# Shaping a nanobody against a primase/polymerase domain

A glutamate near the end of a helix is the landmark of this site: in the starting model, two hydrophobic binder side chains rest against it while an arginine pairs with its charge. It belongs to the target, a DNA primase/polymerase bifunctional N-terminal domain-containing protein.

Target sequence: MDTQIGEVNLDWIPLSGIRLGKAGVQFDAVRIDGDAGRCVADLMEELTGGDPGPIVADALGRRPVYFLVPPRSTSHRPWPRVARPFNSGGGRVSYVPVPALSGRTWPLSWRFPPSEADRFVHTPLLNSVAWQLR

Starting nanobody: QWQLVESGGGLVQAGGSLRLSCTASGFISNIIVTGWYRQTAGNEREWVAFITSRGITVYADSVKGRFTISRDNAKNTVYLQMNSLKPEDTAVYYCAARVRIGPSRKDTYLYWGQGTPVTVSS

Predicted structure:
Amino acid sequence: MDTQIGEVNLDWIPLSGIRLGKAGVQFDAVRIDGDAGRCVADLMEELTGGDPGPIVADALGRRPVYFLVPPRSTSHRPWPRVARPFNSGGGRVSYVPVPALSGRTWPLSWRFPPSEADRFVHTPLLNSVAWQLR
Amino acid sequence: QWQLVESGGGLVQAGGSLRLSCTASGFISNIIVTGWYRQTAGNEREWVAFITSRGITVYADSVKGRFTISRDNAKNTVYLQMNSLKPEDTAVYYCAARVRIGPSRKDTYLYWGQGTPVTVSS
Repeated sequence: MDTQIGEVNLDWIPLSGIRLGKAGVQFDAVRIDGDAGRCVADLMEELTGGDPGPIVADALGRRPVYFLVPPRSTSHRPWPRVARPFNSGGGRVSYVPVPALSGRTWPLSWRFPPSEADRFVHTPLLNSVAWQLR
Repeated sequence: QWQLVESGGGLVQAGGSLRLSCTASGFISNIIVTGWYRQTAGNEREWVAFITSRGITVYADSVKGRFTISRDNAKNTVYLQMNSLKPEDTAVYYCAARVRIGPSRKDTYLYWGQGTPVTVSS
């Protein structure tokens, strides 16, 4: 009946737990902390009709939200101060915590999991939304 | 029932301006996003600009700083002011509106206008 669970298999998503993924190889990421990150996620959901692509939320600390975007898509464009790109550019390796699609992953969770149709967040749209924040 | 009606397209020289209009005719509620796409021959439609029901605007990189999207709620009309037009802006411009049609957040439908051609000559 409903067969959506467990159908997406991306090499950079761990089978269990949480794993640090190197940005700039199989994905880039954009981090936006706290309520600002959640507001951006809500706008992305609204603009895309409910399928914004993979978004991870962390419940602890500064409560970051990670928008997972295609590799090498965050370079060569400016980002507002609230948005931190992760791409391992400029000789600085950066890592993004990525939870498995199921099982024990707290404090991380998928606010929106990847799907066959939406394997990544659309970087140009995300950039435009991030710049419209106050 | 209801439809999106575009106007304002045409022929303009490079560096010129055009203002596109998109009016929702008939009764409609629950529009959550309205915007513009464009399509050149042999290519997929690409987004140009969106405006949300709360007034948040977003623009494609290729038009940022040159195009402005706005809304007149009294007239149920969304405008695209296109300034500093370039030959590469030549396309058919489509108005699109995303409407909530059910209780789930994914219960939306994207309605399209008929399109209005814009030609920018060099």

All structures and binding effects here are predictions rather than measurements, and may be mistaken. Numbering runs sequentially along each chain, not by an antibody scheme, and the landmark is target E46. Each design changes one nanobody residue in the parent, the best design so far.

## Design 1: K106Y

What happens when a lysine in the CDR3 loop becomes tyrosine?

Result: Predicted affinity decreases, and the parent stays. K106 lies against target G50 and forms a salt bridge with target D51, whereas the variant cannot be placed reliably. Tyrosine removes the charge, but the trouble may instead be fitting a rigid ring against this loop.

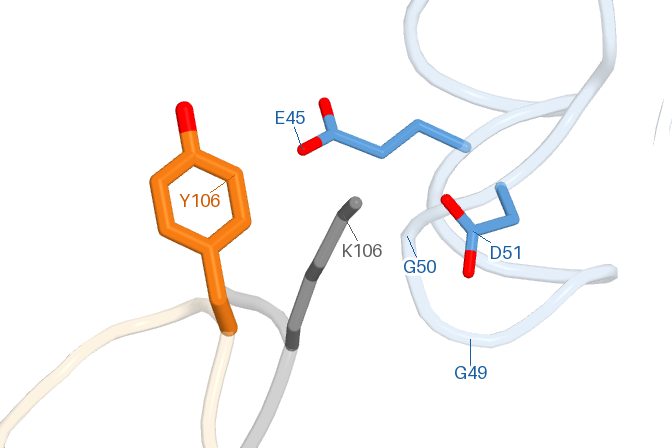
K106Y is overlaid on the parent's pose near target E45, G49, G50 and D51, with the old side chain gray, the new one orange and target residues blue. Throughout, dashed lines are the polar contacts of just the one model drawn; the discussion ignores those that don't recur across predictions.

## Design 2: I56N

Can asparagine replace a similarly sized isoleucine in CDR2?

Result: The modelled interface deteriorates sharply, so I56 remains. Isoleucine makes a hydrophobic contact with target L43. The variant has no dependable binding geometry, but a polar amide is plausibly a poor partner for leucine.

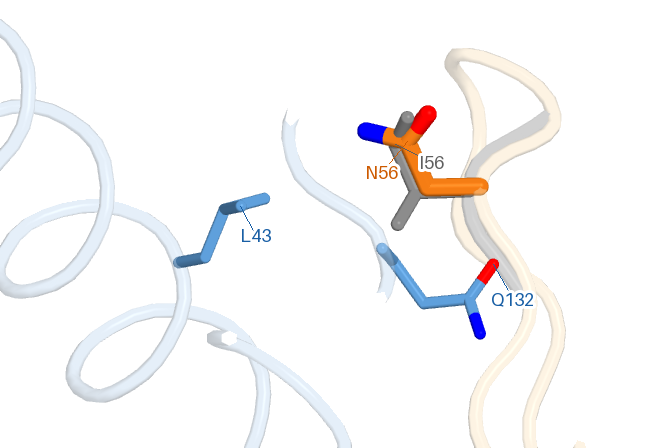
I56N is overlaid on the parent's pose beside target L43 and Q132.

## Design 3: R98K

Are arginine and lysine interchangeable at this CDR3 position?

Result: The change is expected to hurt and is dropped. R98 rests on target G49, and the lysine variant's placement is uncertain. Both residues are positive, which suggests that arginine's broad, flat tip matters beyond its charge.

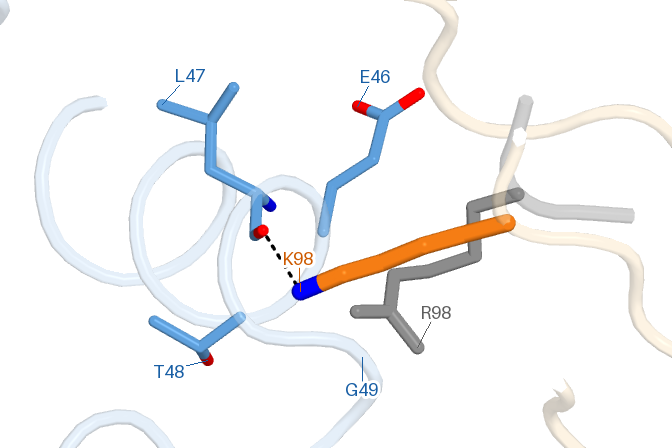
R98K is shown with target E46, L47, T48 and G49.

## Design 4: R105L

How does leucine fare in place of another CDR3 arginine?

Result: Predicted affinity falls, and R105 stays. Arginine both lies against target E45 and forms a salt bridge with it. No reliable complex emerges with leucine, which probably suffers from having no charge to offer this acidic surface.

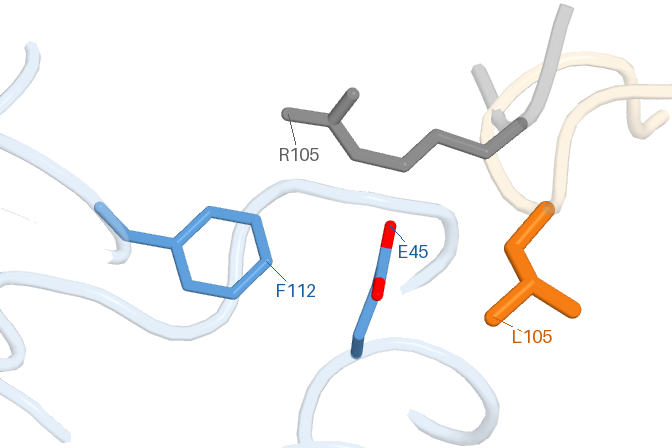
R105L is shown with target E45 and F112.

## Design 5: T52R

What if a small CDR2 threonine becomes a long, positive arginine?

Result: This is predicted to be severely damaging and is discarded. T52 only grazes target E46 and L47, and the variant finds no convincing fit. A nearby glutamate makes arginine look attractive, but there may be too little room for it.

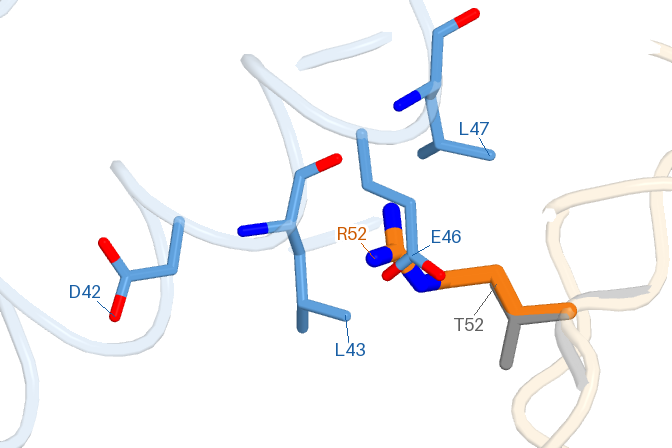
T52R is overlaid on the parent's pose near target D42, L43, E46 and L47.

## Design 6: K106S

Does a short, neutral serine suit position 106 of CDR3?

Result: The change is predicted to be tolerated, with no clear gain, so the parent keeps K106. Serine loses the salt bridge to target D51 and merely brushes target G49 and G50. That bridge therefore seems dispensable, and tyrosine's earlier cost more likely reflects its bulk.

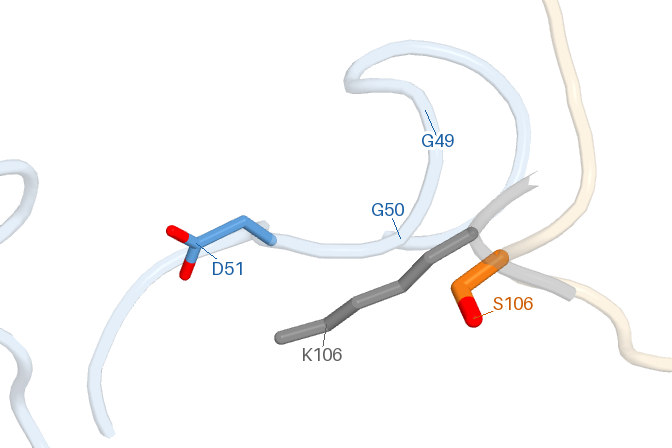
K106S is shown with target G49, G50 and D51.

## Design 7: V58D

What follows when a CDR2 valine becomes aspartate?

Result: Predicted affinity decreases steeply, and the parent stands. V58 sits against the target helix at S128 and V129. The variant's position is unresolved, though burying a charge against that partly hydrophobic surface is likely to be costly.

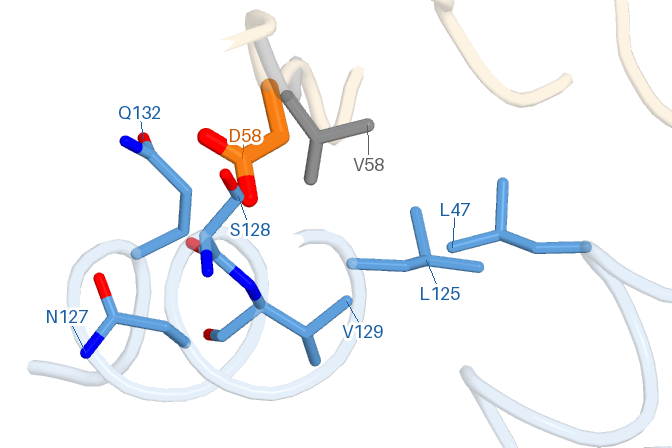
V58D is overlaid on the parent's pose near target L125, S128, V129 and Q132.

## Design 8: V58I

And what follows when the same valine becomes isoleucine?

Result: The modelled interface improves greatly, and this design becomes the parent. I58 keeps the contacts with target S128 and V129 and also reaches target Q132. Its extra carbon apparently fills space along the helix while preserving valine's branched, hydrophobic character.

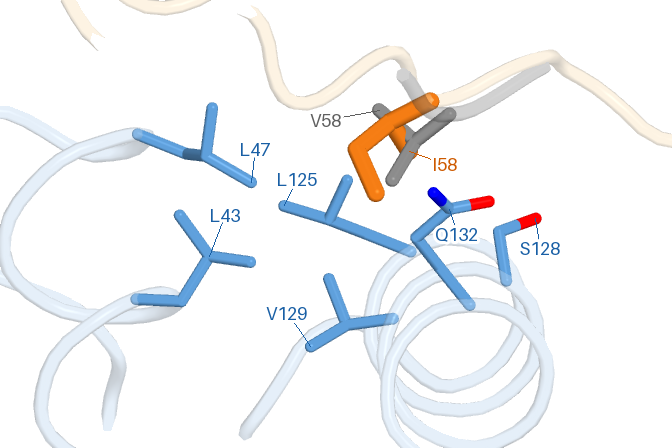
V58I is shown with target residues including S128, V129 and Q132.

## Design 9: T57H

How does histidine do in place of the neighbouring CDR2 threonine?

Result: It is expected to hurt badly, so T57 stays. Threonine scarcely reaches target Q132, whereas H57 makes a backbone hydrogen bond with it, and binder I32 gains contact with target E46. These added contacts do not explain the loss.

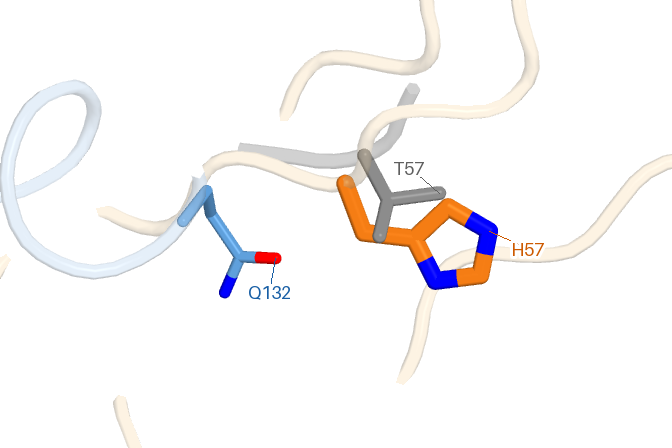
T57H is shown with target Q132.

## Design 10: V33Y

Is tyrosine a match for the place of a CDR1 valine?

Result: The modelled interface deteriorates markedly, and the change is dropped. V33 nestles against target E46 and L47, while the variant yields no trustworthy arrangement. A large ring with a polar hydroxyl may be ill suited to a snug, nonpolar contact.

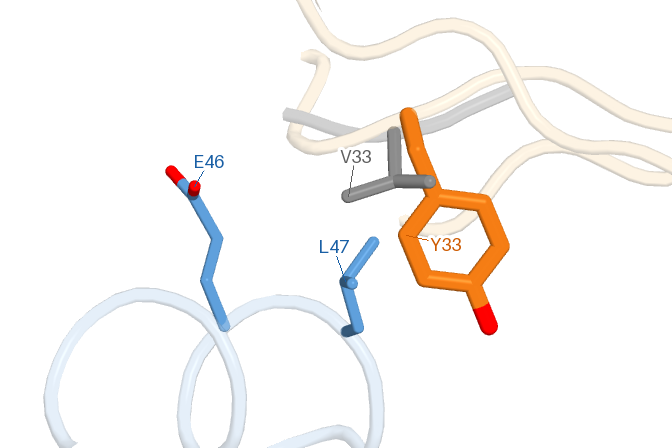
V33Y is shown with target E46 and L47.

## Design 11: V33F

What about phenylalanine, the same ring without the hydroxyl?

Result: Predicted affinity decreases, though less drastically, and V33 remains. F33 keeps contact with target L47 but not E46. Binder I32 picks up contact with E46, while binder R54 loses its salt bridge to it, suggesting that the ring disturbs the arrangement around this glutamate.

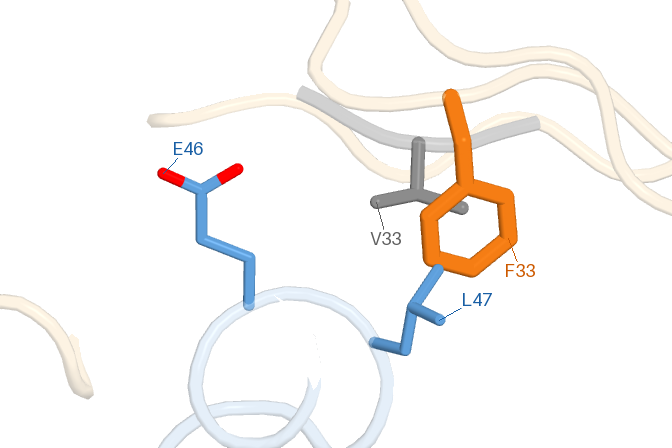
V33F is shown with target E46 and L47.

## Design 12: R105G

What does removing the side chain at CDR3 position 105 do?

Result: The change is predicted to be highly damaging and is not kept. In this parent, R105 forms salt bridges with target D42 and E45, despite lying near the positive target R111. The glycine variant cannot be positioned with confidence. As with leucine, lost charge pairing is a likely cause, perhaps compounded here by a floppier loop.

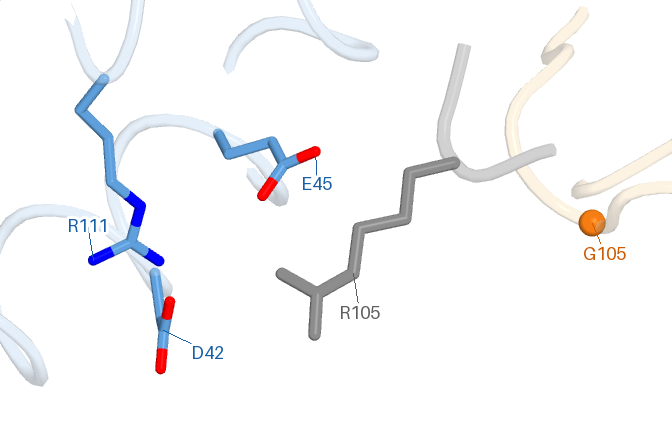
R105G is overlaid on the parent's pose near target D42, E45 and R111.

## Design 13: V33T

Can threonine, nearly the same shape, stand in for valine in CDR1?

Result: Predicted affinity drops sharply, so the parent is unchanged. Threonine swaps a methyl for a hydroxyl where V33 meets target E46 and L47, and no well-defined complex results. Together with the aromatic changes, this suggests a need for a side chain both compact and nonpolar.

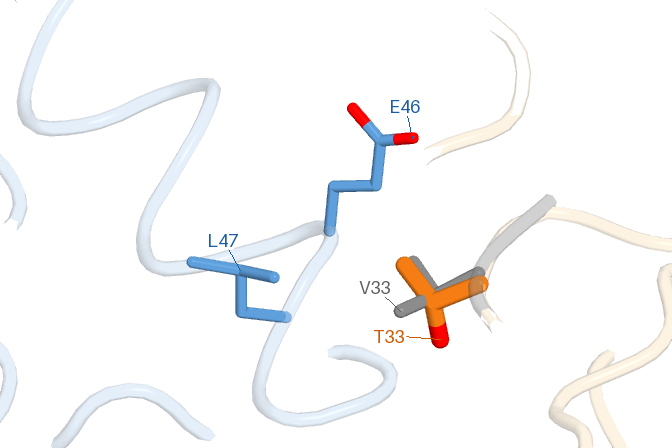
V33T is shown with target E46 and L47.

## Design 14: T108N

Can asparagine, another polar residue, stand in for threonine in CDR3?

Result: The change is predicted to be advantageous and joins V58I in the new parent. T108 only skims target G49, whereas N108 settles against it and hydrogen-bonds to its backbone. Binder I32 also gains contact with target E46. Glycine leaves its backbone accessible, and asparagine's longer reach probably takes advantage of that.

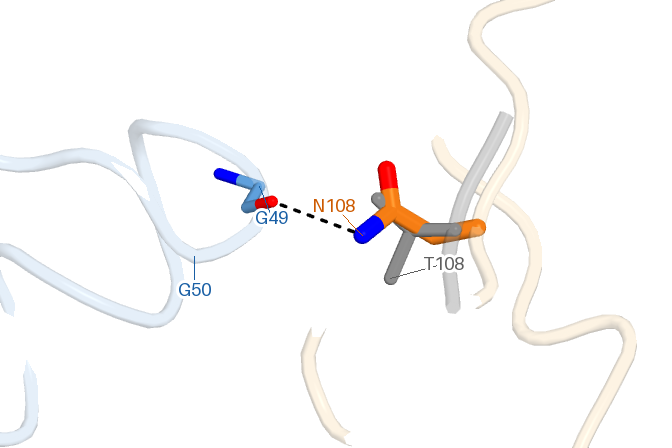
T108N is shown with target G49 and G50.

## Design 15: T52L

How does a hydrophobic leucine fare at position 52 of CDR2?

Result: The modelled interface deteriorates, and T52 stays. Threonine lightly touches target L43, E46 and L47, while leucine presses against the latter two. Binder I56 and I58 also gain contacts with target L43 and S128, respectively. The contacts leave the decline unexplained, although both leucine and arginine hint that this position prefers a small residue.

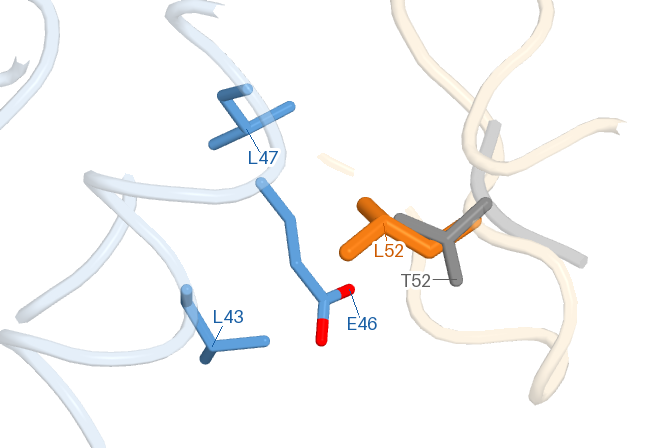
T52L is shown with target L43, E46 and L47.

## Design 16: V33T

Does threonine at CDR1 position 33 behave differently now that the parent carries N108?

Result: It is again expected to hurt greatly and is set aside. V33 still rests on target E46 and L47, and the variant again lacks a reliable placement. The repeat supports the inference that polarity is unwelcome here.

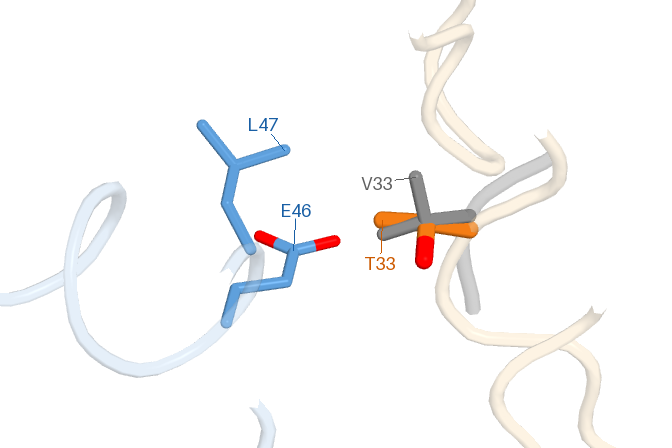
V33T is shown in the N108 background with target E46 and L47.

## Design 17: N108S

What if CDR3 position 108 carries serine, which can also form hydrogen bonds?

Result: Predicted affinity decreases, so N108 is retained. Serine makes only glancing contact with target G49 and loses the hydrogen bond to its backbone. Like threonine, it seems too short to span the gap.

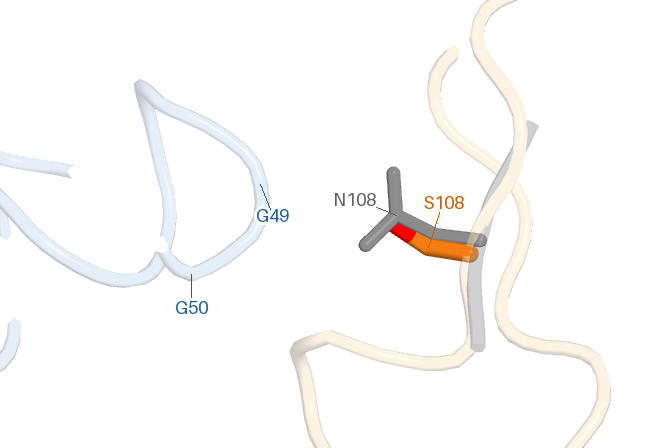
N108S is shown with target G49 and G50.

## The final design: V58I and T108N

The best overall is design 14, which carries V58I and T108N. Its interface is modelled with confidence and is predicted to be far better than the starting one.

Final sequence: QWQLVESGGGLVQAGGSLRLSCTASGFISNIIVTGWYRQTAGNEREWVAFITSRGITIYADSVKGRFTISRDNAKNTVYLQMNSLKPEDTAVYYCAARVRIGPSRKDNYLYWGQGTPVTVSS

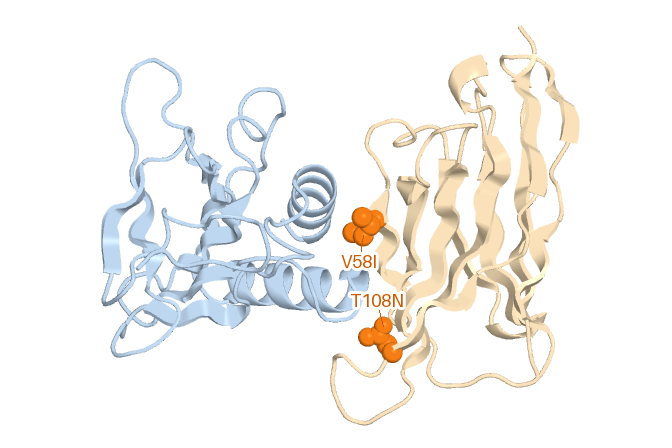
The final complex shows the target in pale blue and the binder in pale orange, with the changed side chains I58 and N108 as orange spheres.

## What this target wants from a binder

The predictions favor closely fitted hydrophobic side chains against the target's helices: valine at binder position 33 against E46 and L47, isoleucine at 56, and isoleucine at 58 against V129 and Q132. Binder W47 and F50 cover target L125, binder Y59 makes a backbone hydrogen bond with target S128, and binder I32 and R54 engage target E46, although none of these is varied here.

In CDR3, they favor arginine at 105 to pair with target E45, and arginine at 98 and asparagine at 108 to meet target G49, the asparagine through a hydrogen bond to its backbone. Position 106 accepts lysine or serine, so its salt bridge appears optional.

They disfavor polar replacements at binder positions 33, 56 and 58, aromatic rings at 33, 57 and 106, larger residues at 52, short ones at 108, and loss of the charge at 105. Added contacts alone are a poor guide: the predicted gains come from modest extensions that keep the character of the original side chain.